Client: The target is the flagellar protein FliT from Alcaligenaceae: MLDTPPIVHRYQLIAELSGQMLKLAQANDWDSVISLSRQYCDAVEMLKPLTHLDSGDRAARKTLLTQILDDDARIRNLAAPEMARLGAMLGAMKRHQSVLEAYCNTQPASR

The starting antibody Fv, numbered sequentially along each chain, is: VH: EVQLVQSGPELKKPGASVKVSCKASGYTFTKYSLNWVRQAPGQGLEWMGWIVTRTGEPTYADDFKGRFVFSLDTSVSTAYLQISSLKAEDTAVYYCERVYRPSNWGQGTLVTVSS VL: DIQVTQSPSSLSASVGDRVTITCITSTDVFSLVNWYQQKPGKVPKLLISGTNRLQPGVPSRFSGSGSGTDFTLTISSLQPEDVATYYCLQIKAFEDTFGQGTKVEIK

Consultant: Every structure and binding outcome here is a computed prediction, with no laboratory measurement behind it.

Client: The first candidate is HC R54->I + LC R53->K. HC R54 rests against target L78, and LC R53 hydrogen-bonds to target S32. Would this be a step backward?

Consultant: Yes, predicted binding worsens. The candidate cannot be placed reliably on FliT, so neither mutation can be singled out. The starting design remains the template.

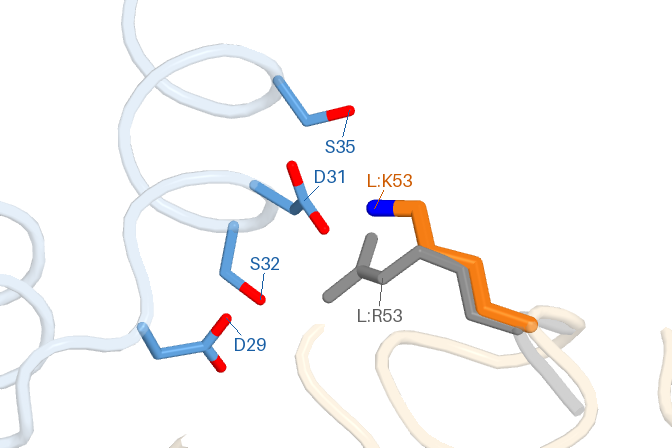
LC R53->K, overlaid on the starting pose near target D29, D31 and S32, with the old side chain gray, the new one orange and target residues blue. In every panel, a dashed line is a polar contact in that particular model; the description keeps to bonds found in a majority of the models.

Client: Does LC S31->N + LC A93->R improve recognition? LC S31 has no lasting contact, while the backbone of LC A93 hydrogen-bonds to target Q20 and K23.

Consultant: Yes, predicted recognition improves. LC R93 keeps the backbone bond to Q20, lies along target G19 and Q20, and forms a salt bridge with target D71. LC N31 stays out of contact, so the arginine's reach and charge are the likelier cause, though the pair is not separated. Both mutations enter the template.

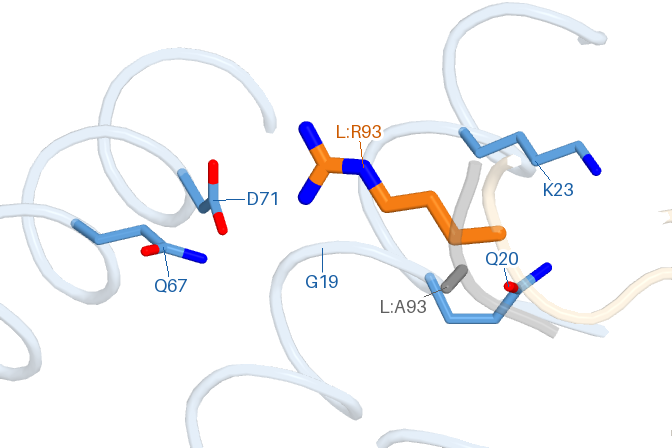
LC A93->R beside target G19, Q20 and D71.

Client: Rate HC V99->P + LC K92->L as positive, negative or null for affinity. HC V99 makes no consistent contact, and LC K92 forms a salt bridge with target E16.

Consultant: Negative, by the prediction. HC P99 meets target A27, and LC L92 settles against target Q20, leaving LC R93 to pair with E16. Meanwhile, HC S33 loses part of its hold on target Q26 and A27, and HC R54 leaves target L78. Those losses may outweigh the gains, so the template stays.

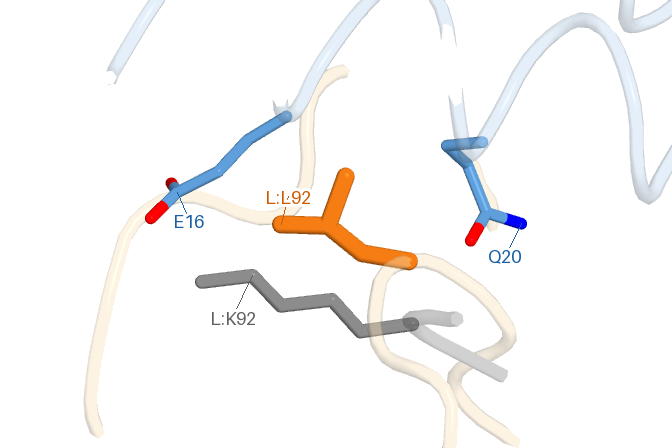
LC K92->L with target E16 and Q20.

Client: HC S33 hydrogen-bonds to the backbone of target Q26 and touches A27, while LC R93 bridges to target D71. Does HC S33->H + LC R93->P weaken or strengthen the association?

Consultant: It is predicted to weaken it greatly, and no dependable pose emerges. Histidine may crowd a spot suited to serine, while proline removes a charge and constrains the loop backbone. Either could be responsible.

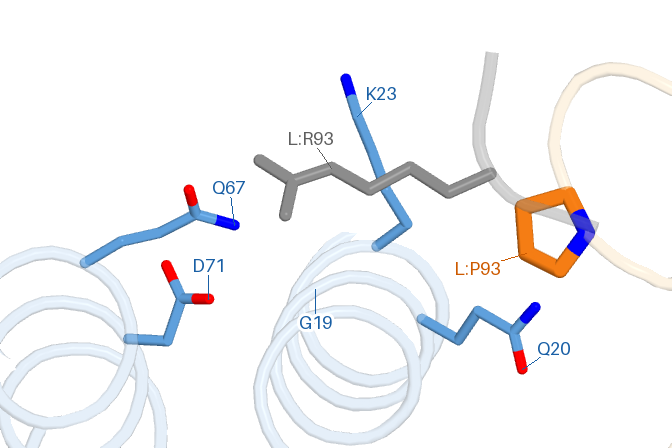
LC R93->P near target G19, Q20 and D71.

Client: Is HC V52->D + LC D96->E going to bind worse? HC V52 leans on target Q26, and LC D96 pairs with target K23.

Consultant: Yes, far worse in the prediction, with no clear binding position. Aspartate puts a charge where a nonpolar group sat, and glutamate keeps its charge but may be too long for the K23 salt bridge. Their effects cannot be separated.

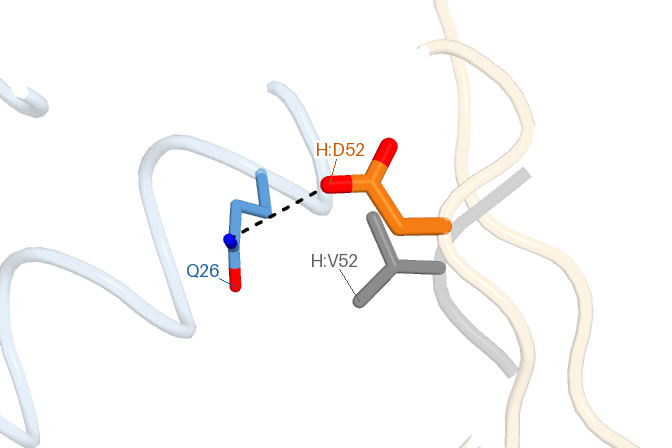
HC V52->D beside target Q26.

Client: Would LC L32->F + LC R93->F set the binder back? LC L32 nestles against target Q20, L24 and L36, and LC R93 spans target G19, Q20 and D71.

Consultant: Yes, predicted binding falls sharply, and the placement is uncertain. A ring may not fit the leucine's space, and phenylalanine cannot replace the arginine's charge pairing.

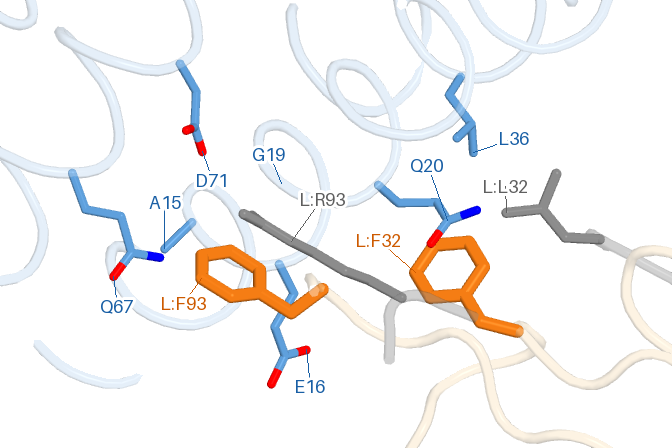
LC L32->F + LC R93->F among target G19, Q20, L36 and D71.

Client: LC F94 has no regular contact with FliT. Does LC F94->D improve recognition?

Consultant: No, predicted recognition is about the same. The aspartate only grazes target K23, suggesting that this position contributes little. LC R93 also loses its salt bridge to target D71 without an evident cost, so that bridge may not be the arginine's whole value. The template keeps LC F94.

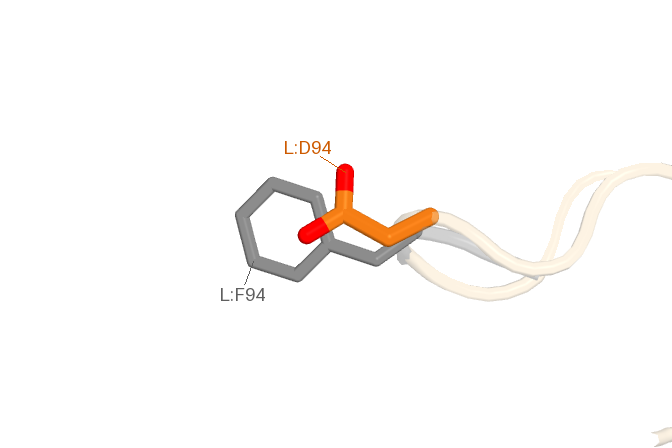
LC F94->D, with no target residue near enough to show.

Client: How would you rate HC R54->K + HC E57->S for affinity? HC R54 lies against target L78, and HC E57 just brushes target R74.

Consultant: Null, most likely, going by the prediction. HC K54 only skims L78, and HC S57 has no steady partner, while LC K92 sits more closely against target E16. These heavy-chain contacts seem to tolerate some loosening. The template is unchanged.

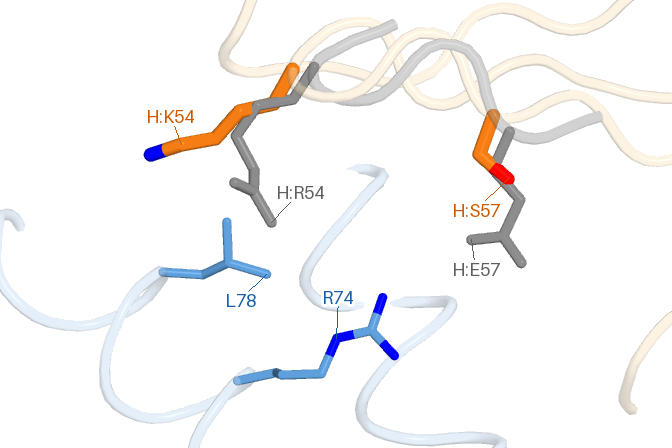
HC R54->K + HC E57->S near target R74 and L78.

Client: Does HC V52->A + LC R93->Y weaken or strengthen the association? The valine touches target Q26, and the arginine reaches target G19, Q20 and D71.

Consultant: It weakens it severely in the prediction, leaving no trustworthy pose. Alanine offers Q26 less surface, and tyrosine replaces a flexible, charged chain with a neutral ring. Both may contribute.

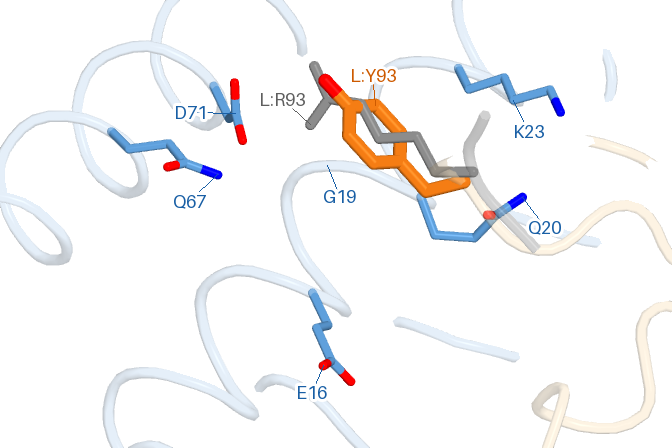
LC R93->Y near target G19, Q20 and D71.

Client: LC F30 covers target L13, E16, L17, Q20 and L36. Will LC F30->H + LC R93->V, which also replaces the partner of target D71, bind worse?

Consultant: Yes, it is predicted to. LC H30 keeps L17 and L36 and hydrogen-bonds to target Q39, but gives up the rest. LC V93 holds target Q20 and K23 only through its backbone, and HC R101 loses its salt bridge to target D31. Plausibly, histidine is too polar for this leucine-rich patch and valine too short to stand in for arginine.

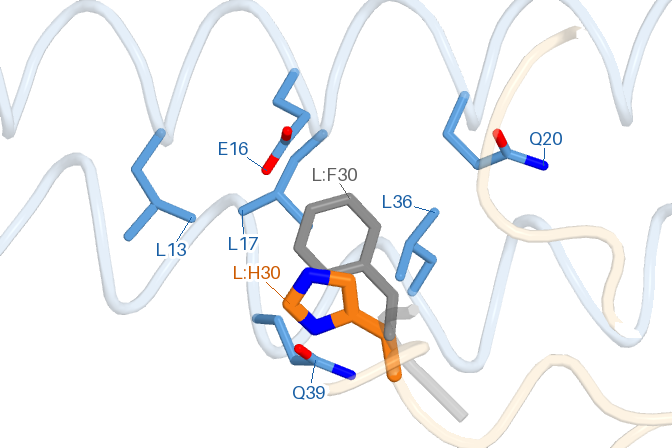
LC F30->H with target L13, L17, L36 and Q39.

Client: Would HC Y100->I + LC K92->L be a step backward? HC Y100 sits against target L24, A27 and D29, and LC K92 pairs with target E16.

Consultant: Yes, a large one in predicted binding, and the pose is unresolved. Isoleucine lacks the ring's broad surface and leucine lacks the lysine's charge, but this candidate cannot apportion the loss.

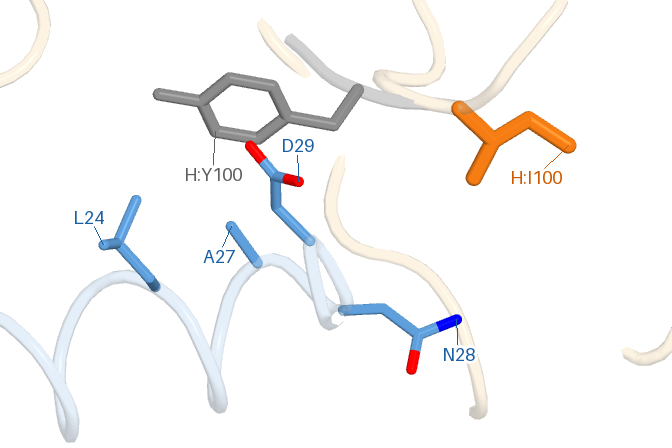
HC Y100->I beside target L24, A27 and D29.

Client: Does LC L32->I + LC R93->E give better recognition? The leucine contacts target Q20, L24 and L36, and the arginine pairs with target D71.

Consultant: No, predicted recognition worsens. LC I32 retains only L36, and LC E93 scarcely reaches target K23. Isoleucine's earlier branching may fill the space less well, while glutamate brings negative charge toward acidic D71.

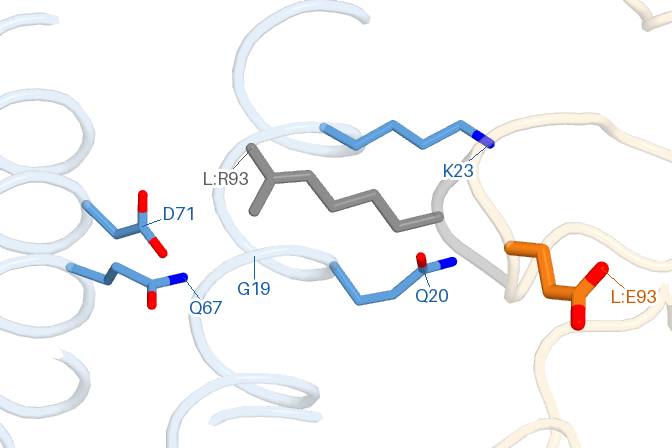
LC R93->E near target Q20, K23 and D71.

Client: Rate LC K92->L on its own, replacing the lysine that bridges to target E16.

Consultant: Strongly negative for predicted affinity, with no convincing pose. This isolates the position and suggests that positive charge facing E16 matters. The same mutation did less harm alongside HC V99->P, perhaps because LC R93 took over that pairing there.

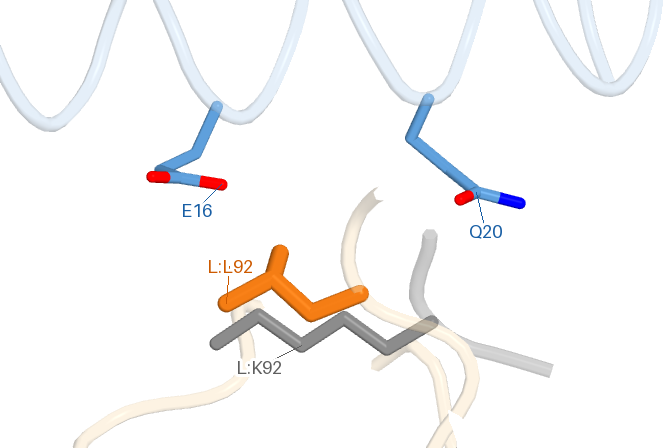
LC K92->L alone, with target E16 and Q20.

Client: Does HC S33->N weaken or strengthen the association? The serine bonds to the backbone of target Q26 through both backbone and side chain, and touches target A27.

Consultant: It weakens the predicted association, and the placement becomes doubtful. Asparagine can hydrogen-bond too, so size or geometry is the likely problem this close to the target backbone. That fits the earlier histidine candidate as well.

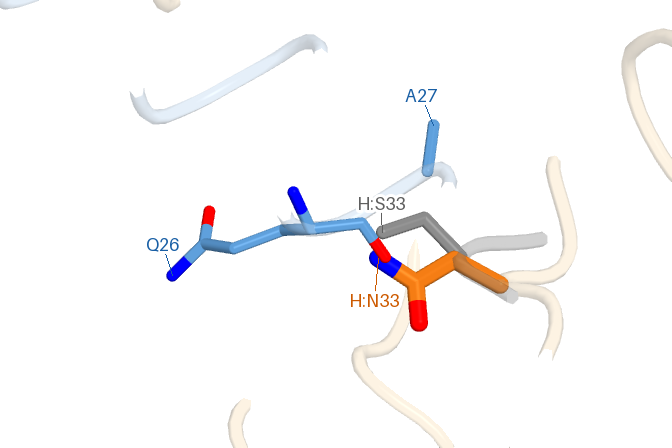
HC S33->N beside target Q26 and A27.

Client: LC V29 has no persistent contact with FliT. Is LC V29->L going to bind worse?

Consultant: No, it is predicted to bind better. Leucine reaches target Q12, L13 and E16. LC F30 cedes L13 and E16 and picks up target Q39, while LC R93 gains a backbone bond to E16. The longer side chain apparently extends coverage along the helix, and this candidate becomes the template.

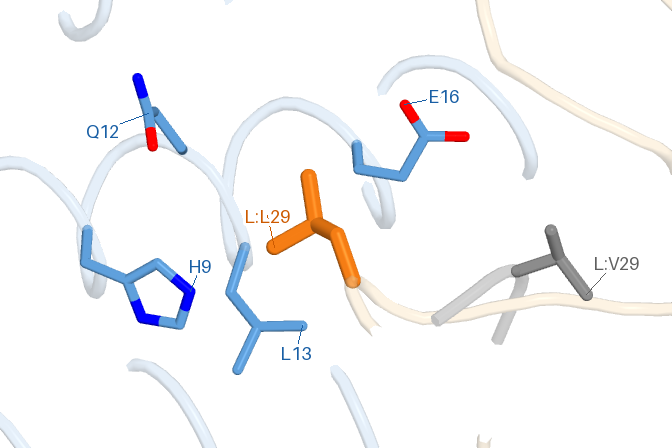
LC V29->L near target Q12, L13 and E16, with the old binder overlaid on the new pose.

Client: HC R101 forms salt bridges with target D29 and D31. Would HC R101->L be a step backward?

Consultant: No, the prediction is more like standing still. Leucine makes only glancing contact with D29, while HC V99 gains target A27. The salt bridges may be worth little, perhaps because water competes for these charges. The template keeps its arginine.

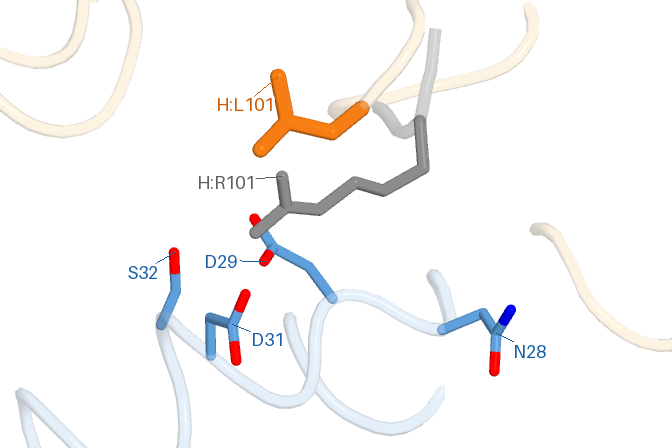
HC R101->L near target D29 and D31.

Client: Does LC F30->Y + LC R93->K improve recognition? LC F30 now contacts target L17, Q20, L36 and Q39, and LC R93 engages target A15, E16, G19 and D71.

Consultant: No, predicted recognition declines. LC Y30 gains target L13 but loses L36. LC K93 hydrogen-bonds to target Q67 and lets go of A15 and D71, and the salt bridge from LC K92 to E16 disappears. Positive charge alone may not reproduce arginine's hydrogen bonding, although the tyrosine's hydroxyl could also be responsible.

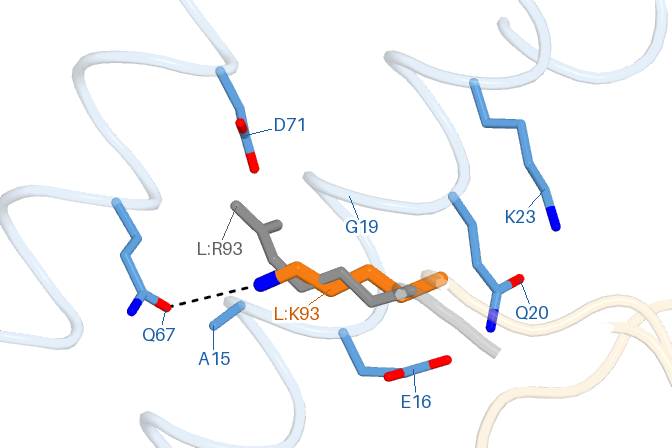
LC R93->K among target A15, E16, G19, Q67 and D71.

Client: Rate HC P102->N + LC F94->D for affinity. Neither current residue keeps a contact with FliT.

Consultant: Positive, according to the prediction. HC N102 hydrogen-bonds to the backbone of target A27, HC V99 gains A27, and HC Y100 shifts from target D29 toward K23. LC D94 stays out of contact and was neutral alone on an earlier template, so the asparagine probably supplies the gain, through its new bond or by freeing the loop from proline. Both mutations enter the template.

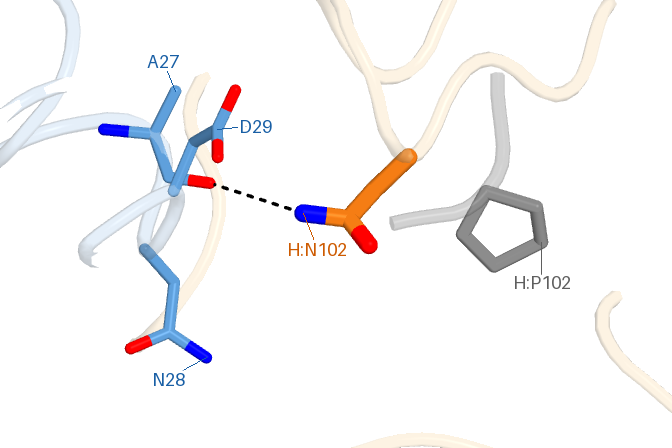
HC P102->N beside target A27, N28 and D29.

Client: Which design is best overall?

Consultant: That last template, carrying HC P102->N + LC V29->L + LC S31->N + LC A93->R + LC F94->D. It is predicted to bind far better than the start, with a confidently modelled interface.

Its sequence is: VH: EVQLVQSGPELKKPGASVKVSCKASGYTFTKYSLNWVRQAPGQGLEWMGWIVTRTGEPTYADDFKGRFVFSLDTSVSTAYLQISSLKAEDTAVYYCERVYRNSNWGQGTLVTVSS VL: DIQVTQSPSSLSASVGDRVTITCITSTDLFNLVNWYQQKPGKVPKLLISGTNRLQPGVPSRFSGSGSGTDFTLTISSLQPEDVATYYCLQIKRDEDTFGQGTKVEIK

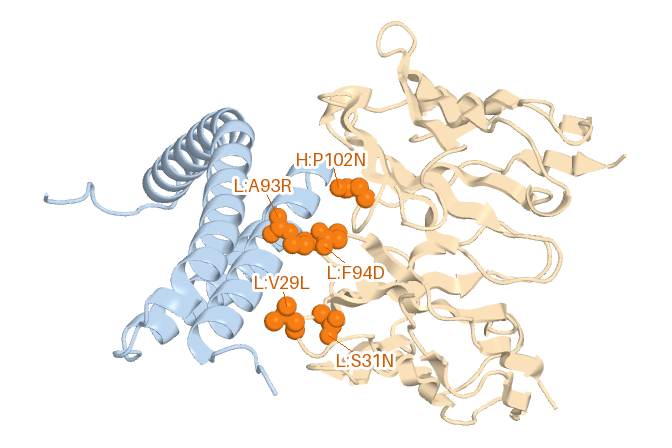
The final complex, with FliT pale blue, the binder pale orange and side chains that differ from the start as orange spheres.

Client: So what does FliT want from a binder?

Consultant: On the light chain, the predictions favor nonpolar side chains against the target's leucines: LC L29 on L13, LC F30 on L17 and L36, and LC L32 on L36. They also favor complementary charges, with LC K92 facing target E16, LC R93 stretching past target G19 to D71, and LC D96 meeting target K23.

On the heavy chain, they favor hydrogen bonds to the target backbone, from a small HC S33 to Q26 and from HC N102 to A27. HC V52 adds a compact nonpolar contact with target Q26, and HC Y100 lays a broad ring over target K23, L24 and A27. LC 94 and HC 101 look tolerant, as does the milder change at HC 54 and 57.

The clearest things to avoid are leucine in place of LC K92 and a larger side chain at HC 33. Every replacement of LC R93 also lowers predicted binding, but always alongside another mutation, so that preference is less certain. The same caution applies to LC 30, 32 and 96 and HC 52 and 100.